# Side-chain substitutions in a minibinder against a DUF3024 protein

The site on this DUF3024 domain-containing protein from Desulfuromonadia poses a mixed chemical problem. Leucine and phenylalanine side chains, which favor burial, lie beside histidine, amides and loop backbone, which need water or hydrogen-bond partners. A binder has to cover the former while accommodating the latter. All structures and binding effects described here were computed, and none were measured.

Target sequence: MRRMSTVMELPELLKKRAEKLLFTFCQQAADDEFRPRHIRYRIEGLHINLYEVRRSAQNPEQHKQLPMAKLRYSPELNQWTLHHQNGEHWQLYLNITPTLELSKLFSAIQQDPLGFFWQE

Starting binder sequence: MGTKEDLDESIEELREDAKDNDKSRLISRYIKARKHFEGKDLRELRKVFIELQLQVAKNNGFFFQ

Co-folded model of the target and the binder:
């Protein structure tokens, strides 16, 4: 039974909606007039992992992907939670209510009033 | 007195807020400190705030999975 997975996946419709919103978010971040930022995402199981792409200081011909945020979908509650890094761990962002509206979570990441998501 | 000492003072103020279990003051003071020290290395301030915010949330009965 090679394909028996214990990892749940996003429902296809929810995944397609999330991908549309992710594309818009990544494009808006890159087009920001004040500070353009380059974001990539990966959808893995029930998670959306966000990375900031930066040039390597040691080798400018190379880019590195810096983990910056994780969005976790709860099928039981039908909502997303936002997580930030705390050392080697992902920690629930306590300053926003879980929601199905990904755009609200993207706005919280963009505004980042506590300085938790964008690396210095 | 340099920036390092001023930051250390701000961190101790955050610790007192957390000891008092004062969630609102902790957050407000942290935000003001971020603005006051804009442009400086705030990594330690942020790390301490994250720890203190968790302590206060836990003391108030918040549990996360």
């Amino acid at each position: 039974m090679r394909r028996m997975s214990t990892v749940m996946e996003l429902p296809e419709l929810l995944k397609k909606r999330a991908e549309k919103l992710l594309f818009t978010f990544c494009q808006q971040a890159a087009d920001d007039e004040f500070r353009p930022r380059h974001i990539r995402y990966r959808i893995e199981g029930l998670h959306i992992n966000l990375y900031e792409v930066r040039r390597s200081a040691q080798n400018p011909e190379q880019h590195k992907q810096l983990p910056m945020a994780k969005l976790r979908y709860s099928p039981e509650l039908n909502q997303w939670t936002l997580h930030h890094q705390n050392g080697e761990h992902w920690q629930l962002y306590l300053n926003i209510t879980p929601t199905l509206e990904l755009s609200k979570l993207f706005s919280a990441i963009q505004q980042d009033p506590l300085g938790f998501f964008w690396q210095e | 007195m340099g920036t390092k000492e001023d930051l250390d003072e701000s961190i101790e103020e955050l610790r007192e807020d957390a000891k008092d279990n004062d969630k609102s003051r902790l957050i407000s003071r942290y935000i003001k400190a971020r603005k006051h020290f804009e442009g400086k290395d705030l990594r330690e301030l942020r790390k301490v705030f994250i720890e203190l915010q968790l302590q206060v949330a836990k003391n108030n009965g918040f549990f996360f999975q």

The 65-residue starting binder faced the target with helices 2 and 3 and its C-terminal loop. Each variant was made from, and compared with, the best design up to that point, called the template. All substitutions were in the binder.

## 1. K4R

K4, in helix 1, had no steady contact with the target. The K4R variant was predicted to bind far less tightly than the template. No reliable pose emerged, and the contacts offered no explanation for so large an effect from a charge-preserving change.

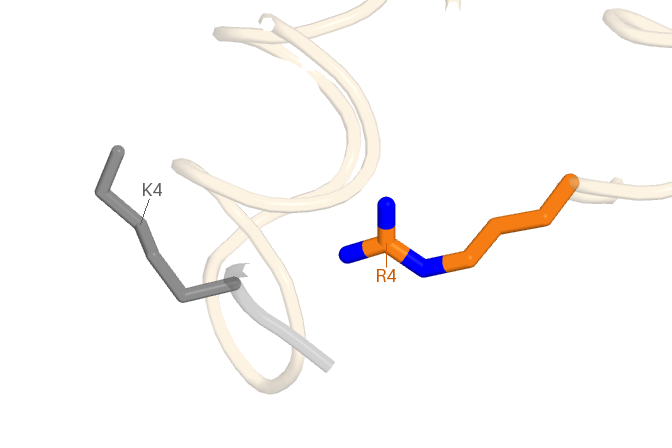
K4R overlaid on the template's pose, with no target residue near enough to draw; close-ups show old side chains in gray, new ones in orange and target residues in blue. The close-ups each come from a single predicted structure, whose polar contacts are dashed; some don't hold up in repeat predictions, and the text doesn't count them.

## 2. R34E/L42Y/I50L/L54F

R34, in helix 2, lay against target L114. In helix 3, I50 met target H84, N86 and F116, L54 met target Q91, and L42 had no regular partner. The mutant was expected to bind far less avidly than the template. It could not be placed with confidence. Charge reversal or reshaping of the helix 3 face might have been responsible.

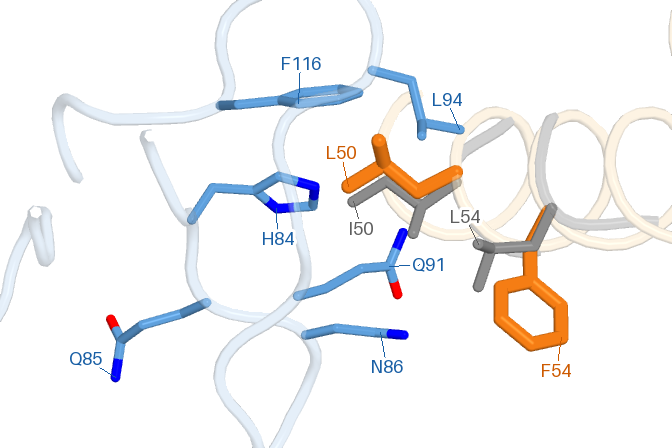
I50L and L54F overlaid on the template's pose near target H84, N86, Q91 and F116.

## 3. I27V/I50L/F62T

I27, in helix 2, grazed target N95, I50 met target H84, N86 and F116, and loop residue F62 covered target L92 and L94. The predicted verdict was greatly reduced binding, again without a dependable pose. I50L was common to this variant and the previous one, which cast suspicion on it without isolating it.

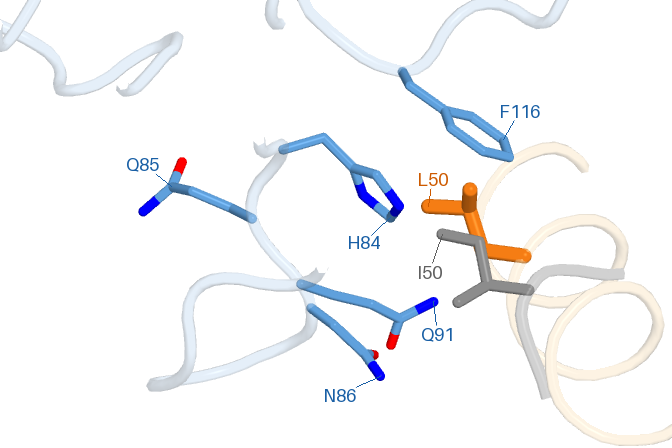
I50L overlaid on the template's pose near target H84, N86 and F116.

## 4. F64P

F64, in the C-terminal loop, only brushed target L92. Carrying F64P, the binder was predicted to be stronger than the template, and it became the new template. P64 rested on target L92 and L94, while binder L54 lost its packing against target Q91. Proline restricts the backbone and may have settled the tail against the two leucines.

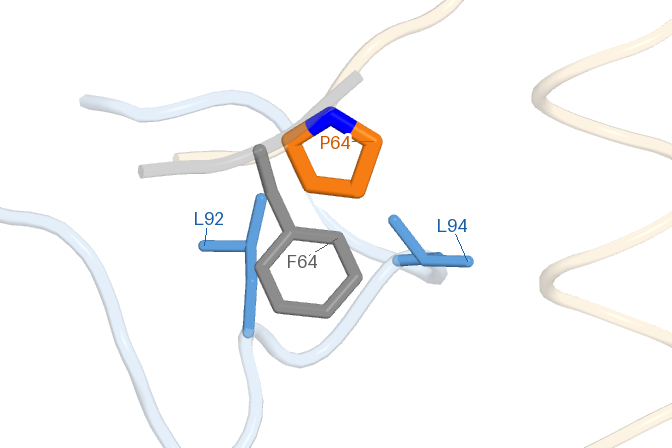
F64P with target L92 and L94.

## 5. F62I

In the new template, loop residue F62 no longer touched the target consistently. The F62I variant was predicted to bind far less tightly. I62 found no partner either, so direct contacts did not explain the result. The aromatic ring may have supported the loop's shape.

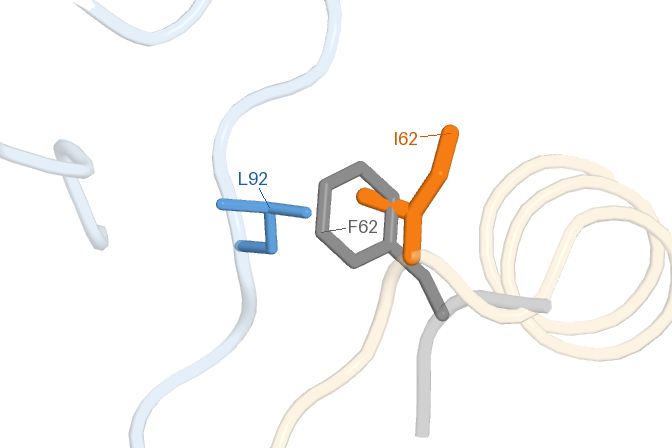
F62I near target L92, with the old binder laid onto the new pose.

## 6. I27V/G39S/F49S

I27 grazed target N95, loop residue G39 had no stable contact, and F49 in helix 3 covered target L114 and F116. The mutant was expected to bind far less avidly than the template. The pose shifted: V27 skimmed target N95 and L114, and neither serine engaged the target. Removing a large ring from a hydrophobic patch was the likeliest cause, although it was not tested alone.

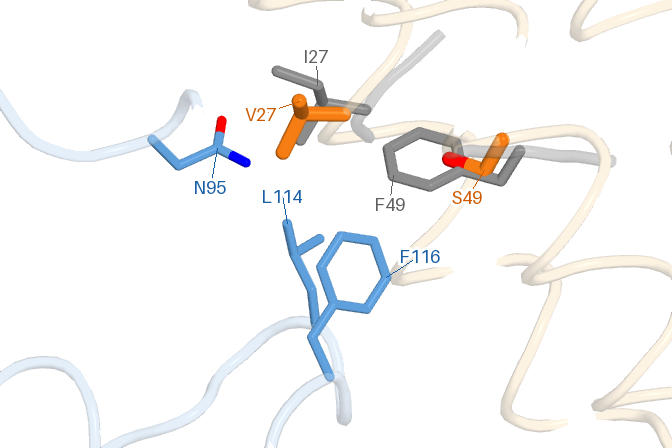
F49S and I27V with target N95, L114 and F116.

## 7. K23F

K23, in helix 2, made no lasting target contact. The computed verdict on K23F was greatly reduced binding. F23 only just reached target L94, apparently gaining little burial in this template, but that did not account for the size of the loss.

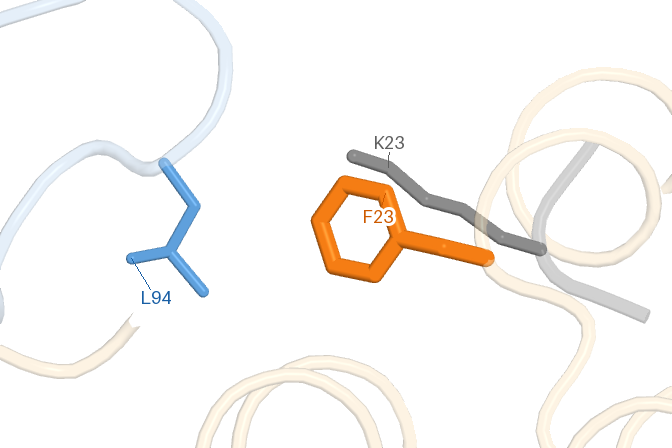
K23F with target L94.

## 8. I27W/Y30F/R34K

In helix 2, I27 grazed target N95, while Y30 and R34 lay against target L114, Y30 also hydrogen-bonding to its backbone. With these substitutions, the binder was modelled as far weaker than the template. W27 covered target N95, P113 and L114, F30 and K34 stayed against L114, and binder R46 gained packing and a backbone hydrogen bond at target G115. The Y30 bond, however, disappeared with the hydroxyl. That loss or the bulk of tryptophan may have outweighed the added contacts.

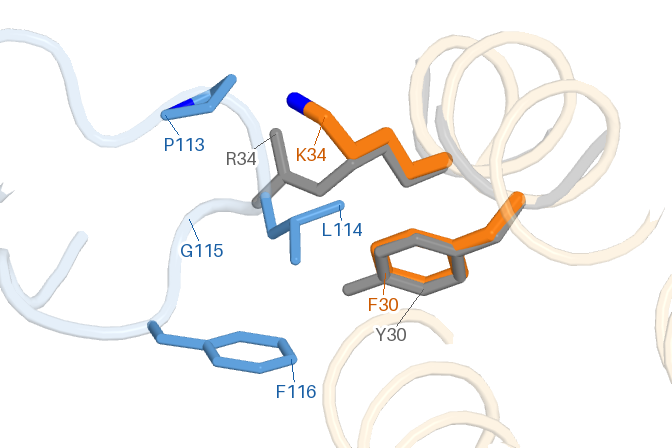
R34K and Y30F with target P113, L114, G115 and F116.

## 9. I27G/I31W/R43H/P64F

I27 grazed target N95, I31 in helix 2 met target L114, R43 in helix 3 formed a salt bridge with target E120, and P64 rested on target L92 and L94. The variant was predicted to bind far less tightly than the template, and its placement was uncertain. It undid the favorable proline, and helix destabilization by glycine, crowding by tryptophan or loss of the positive charge could have added to the cost.

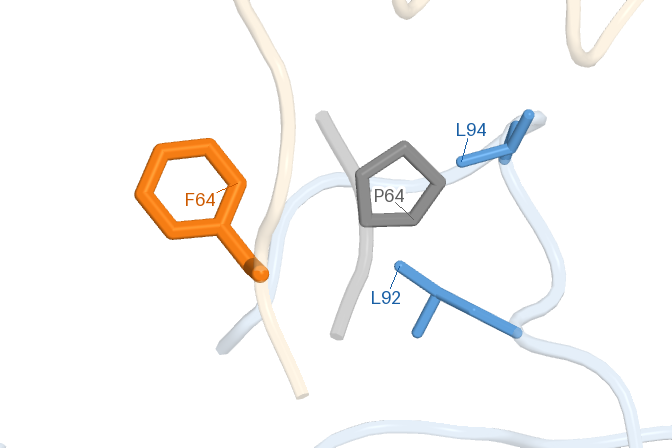
P64F with target L92 and L94.

## 10. I27T/L54I/F63L

I27 grazed target N95, L54 lightly touched target Q91 and L94, and loop residue F63 had no regular partner. The mutant was expected to bind more avidly than the template and replaced it. T27 skimmed target N95 and L114, I54 packed against target Q91, and L63 settled on target L94. Binder K23 gained a hydrogen bond to the L94 backbone, while P64 left both target leucines. The new aliphatic side chains may have fitted better, but this variant did not separate their contributions.

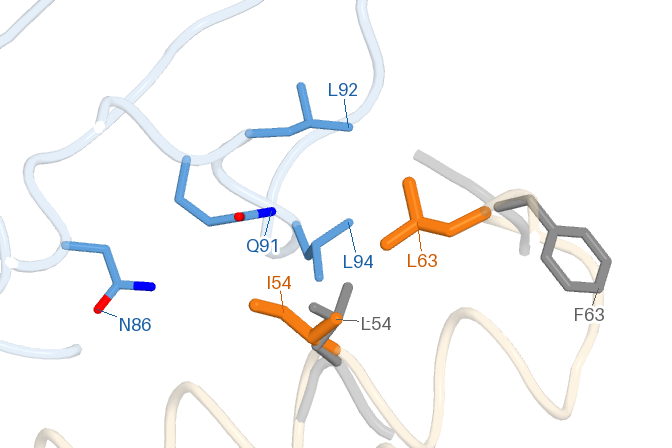
L54I and F63L with target N86, Q91, L92 and L94.

## 11. S10A/R46K/I54A/P64K

In helix 3, R46 lay against target F116 and I54 against target Q91. S10, in helix 1, and P64 had no steady contacts. The predicted verdict was greatly reduced binding. K46 kept F116 and hydrogen-bonded to the target G115 backbone, but A54 scarcely reached Q91, and A10 and K64 made no lasting contact. Lost packing at position 54 or a looser tail without proline were plausible causes.

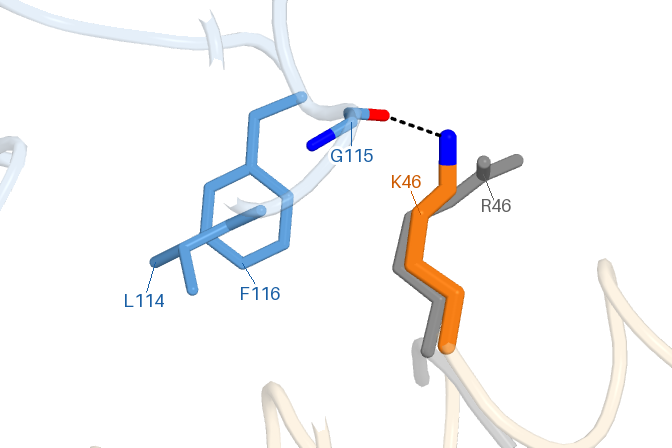
R46K with target L114, G115 and F116.

## 12. K23F

K23 now donated a hydrogen bond to the backbone of target L94. Carrying K23F, the binder was predicted to be about as strong as the template, which was retained. F23 packed against L94, perhaps offsetting the lost bond with hydrophobic contact. The contrast with variant 7 suggested that this substitution depended on its surroundings.

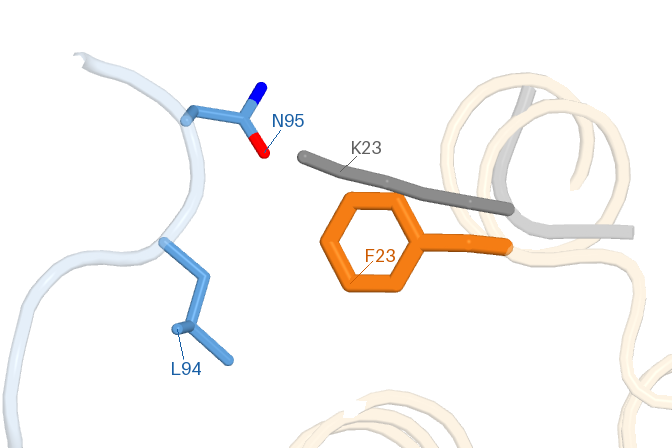
K23F with target L94 and N95.

## 13. T27F/F49M/I50Y/Q53V

T27 skimmed target N95 and L114. Along helix 3, F49 covered target L114 and F116, I50 met target H84 and F116, and Q53 lay against target L94. The variant was predicted to bind far less tightly than the template. No credible pose was found, possibly because three central side chains on one helical face changed shape together.

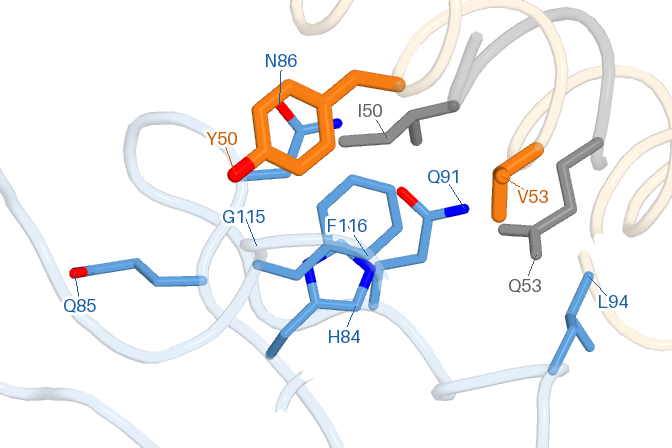
I50Y and Q53V with target H84, N86, Q91, L94 and F116.

## 14. R34K

R34 lay against target L114 and, in this template, also hydrogen-bonded to its backbone. The R34K mutant was expected to bind about as avidly as the template, and was not carried forward. K34 kept the packing without the bond, suggesting that the long aliphatic stem shared by both residues was sufficient here.

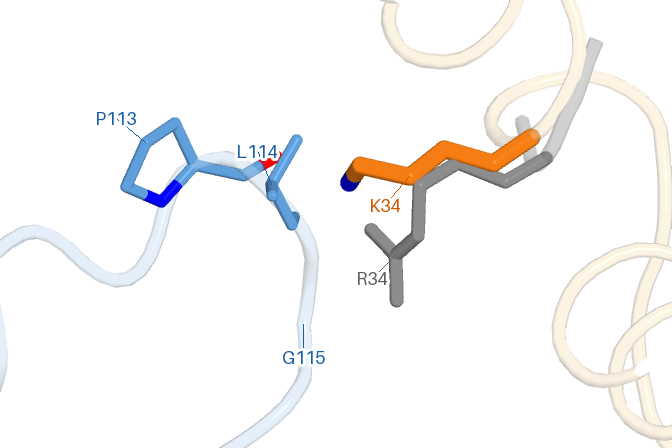
R34K with target P113, L114 and G115.

## 15. R34N/F49L/I54N/A57M

R34 and F49 both contacted target L114, with F49 also covering target F116. I54 met target Q91, and A57 in helix 3 met target L94. The computed verdict was greatly reduced binding, with no trustworthy pose. The asparagines and leucine offered less nonpolar surface, and methionine may have been too large for the space alanine occupied.

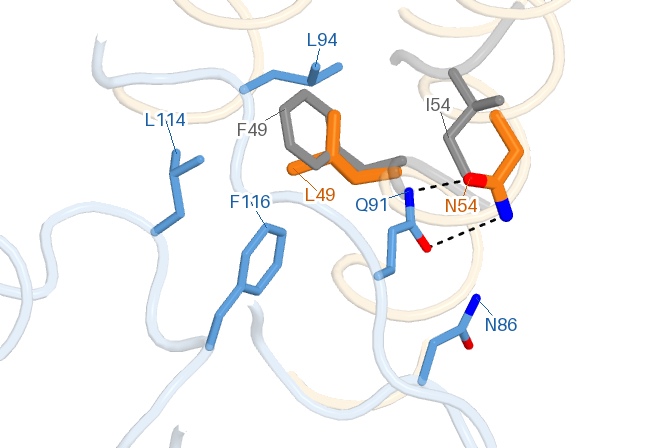
I54N and F49L with target N86, Q91, L94, L114 and F116.

## 16. L63F

Loop residue L63 rested on target L94. Carrying L63F, the binder was predicted to be weaker than the template. F63 lost that contact, although binder R34 gained a hydrogen bond to the target P113 backbone. This single reversion indicated that leucine contributed to the gain in variant 10, probably by fitting against L94 better than a flat ring.

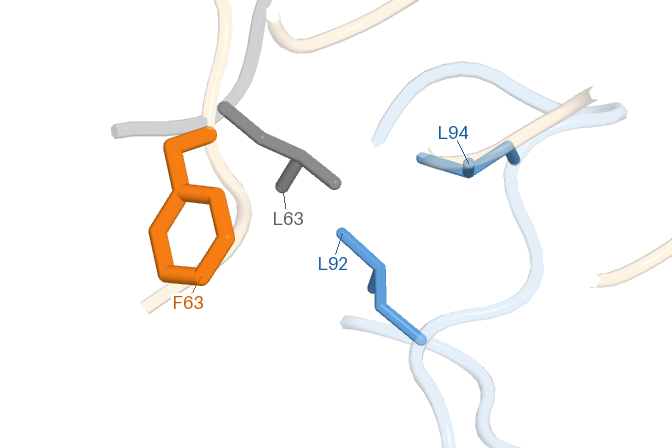
L63F with target L92 and L94.

## 17. T27S/I31Y/I50N/Q53M

T27 skimmed target N95 and L114, I31 met target L114, I50 met target H84 and F116, and Q53 lay against target L94. The variant was predicted to bind far less tightly than the template, and its pose remained unresolved. A bulky tyrosine beside L114 or a polar asparagine beside F116 could have disrupted the hydrophobic packing.

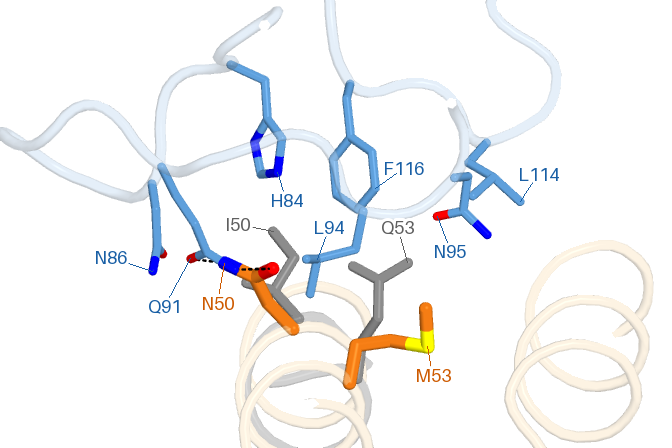
I50N and Q53M with target H84, N86, L94, N95 and F116.

## 18. K23F/D41L/R46K/N60L

K23 hydrogen-bonded to the target L94 backbone and R46 lay against target F116, while D41 and N60 in helix 3 had no steady contacts. The mutant was expected to bind more avidly than the template and took its place. F23 packed against L94, and K46 kept F116 while adding a hydrogen bond to the target G115 backbone. Neither new leucine engaged the target, though both might have stabilized the helix. K23F alone had been roughly neutral, and the K46 bond had also formed in the much poorer variant 11, so no single substitution could be credited.

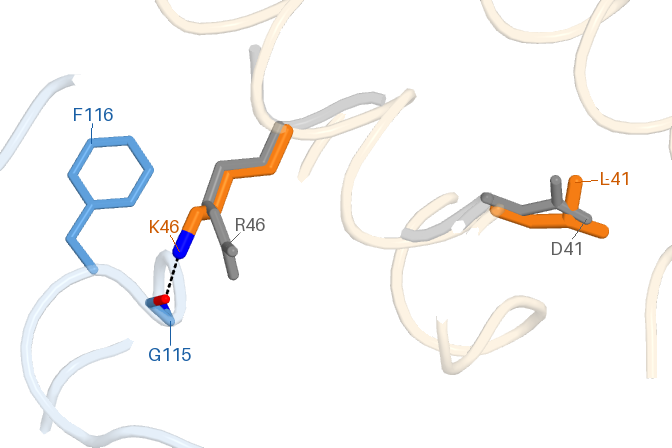
R46K and D41L with target G115 and F116.

## 19. F49M/Q53E/A57V/L63H

F49 covered target L114 and F116, while Q53, A57 and L63 all met target L94. The predicted verdict was greatly reduced binding. In a shifted pose, M49 kept only F116, H63 disengaged, and binder R34 lost its hold on L114. E53 packed against target H84 and L94, hydrogen-bonding to H84 and the L94 backbone, and V57 met target L92 and L94. Binder F23, T27 and I50 gained packing on target N95, L114 and N86, respectively. These additions apparently did not compensate for the contacts lost at L114 and L94.

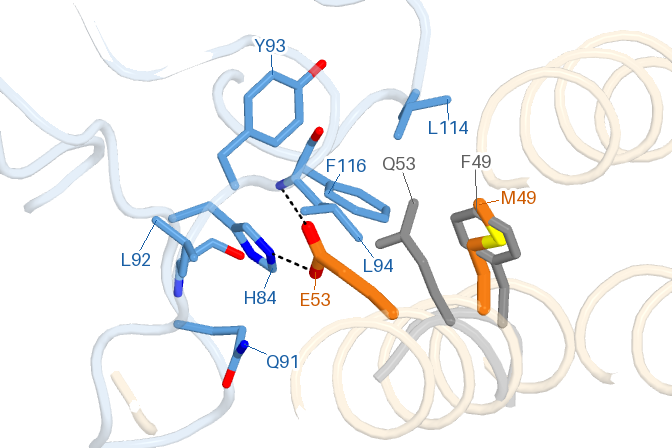
Q53E and F49M with target H84, L92, L94, L114 and F116.

## What the predictions favored at this site

The best design was variant 18, which carried K23F/I27T/D41L/R46K/L54I/N60L/F63L/F64P. It had a confidently modelled interface and was predicted to bind far better than the starting design.

Final binder sequence: MGTKEDLDESIEELREDAKDNDFSRLTSRYIKARKHFEGKLLRELKKVFIELQIQVAKNLGFLPQ

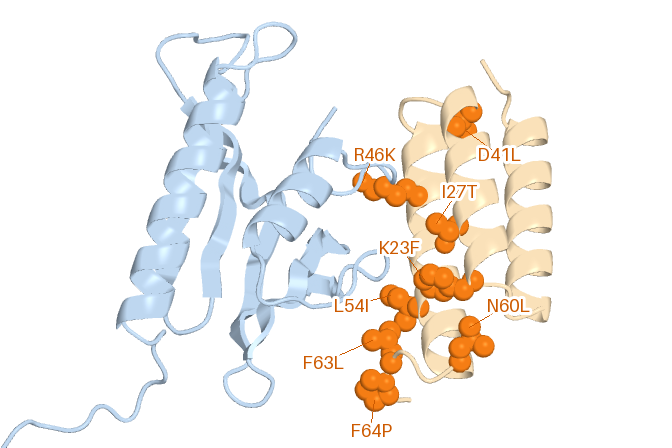
The final complex, with the target in pale blue, the binder in pale orange and side chains that differ from the start as orange spheres.

The predictions favored covering two hydrophobic regions of the target. At target L114 and F116, the binder used aromatic Y30 and F49, branched I31 and I50, and long basic residues at 34 and 46. Y30 and R34 hydrogen-bonded to the L114 backbone and K46 to the G115 backbone, although lysine served about equally well at 34.

Target L94 was enclosed by binder F23, Q53, the small A57 and L63, where leucine was preferred to phenylalanine. Binder I50 and I54 extended the packing to target H84 and Q91. In the tail, the predictions favored proline at 64 and phenylalanine over isoleucine at 62, even though neither was among the final contacts.

The predictions argued against shrinking F49, replacing I50 or Q53, enlarging I31 or A57, and removing the Y30 hydroxyl, with the caveat that these changes were only tested in combinations. Extra contacts were not enough when established ones around target L114 and L94 were given up.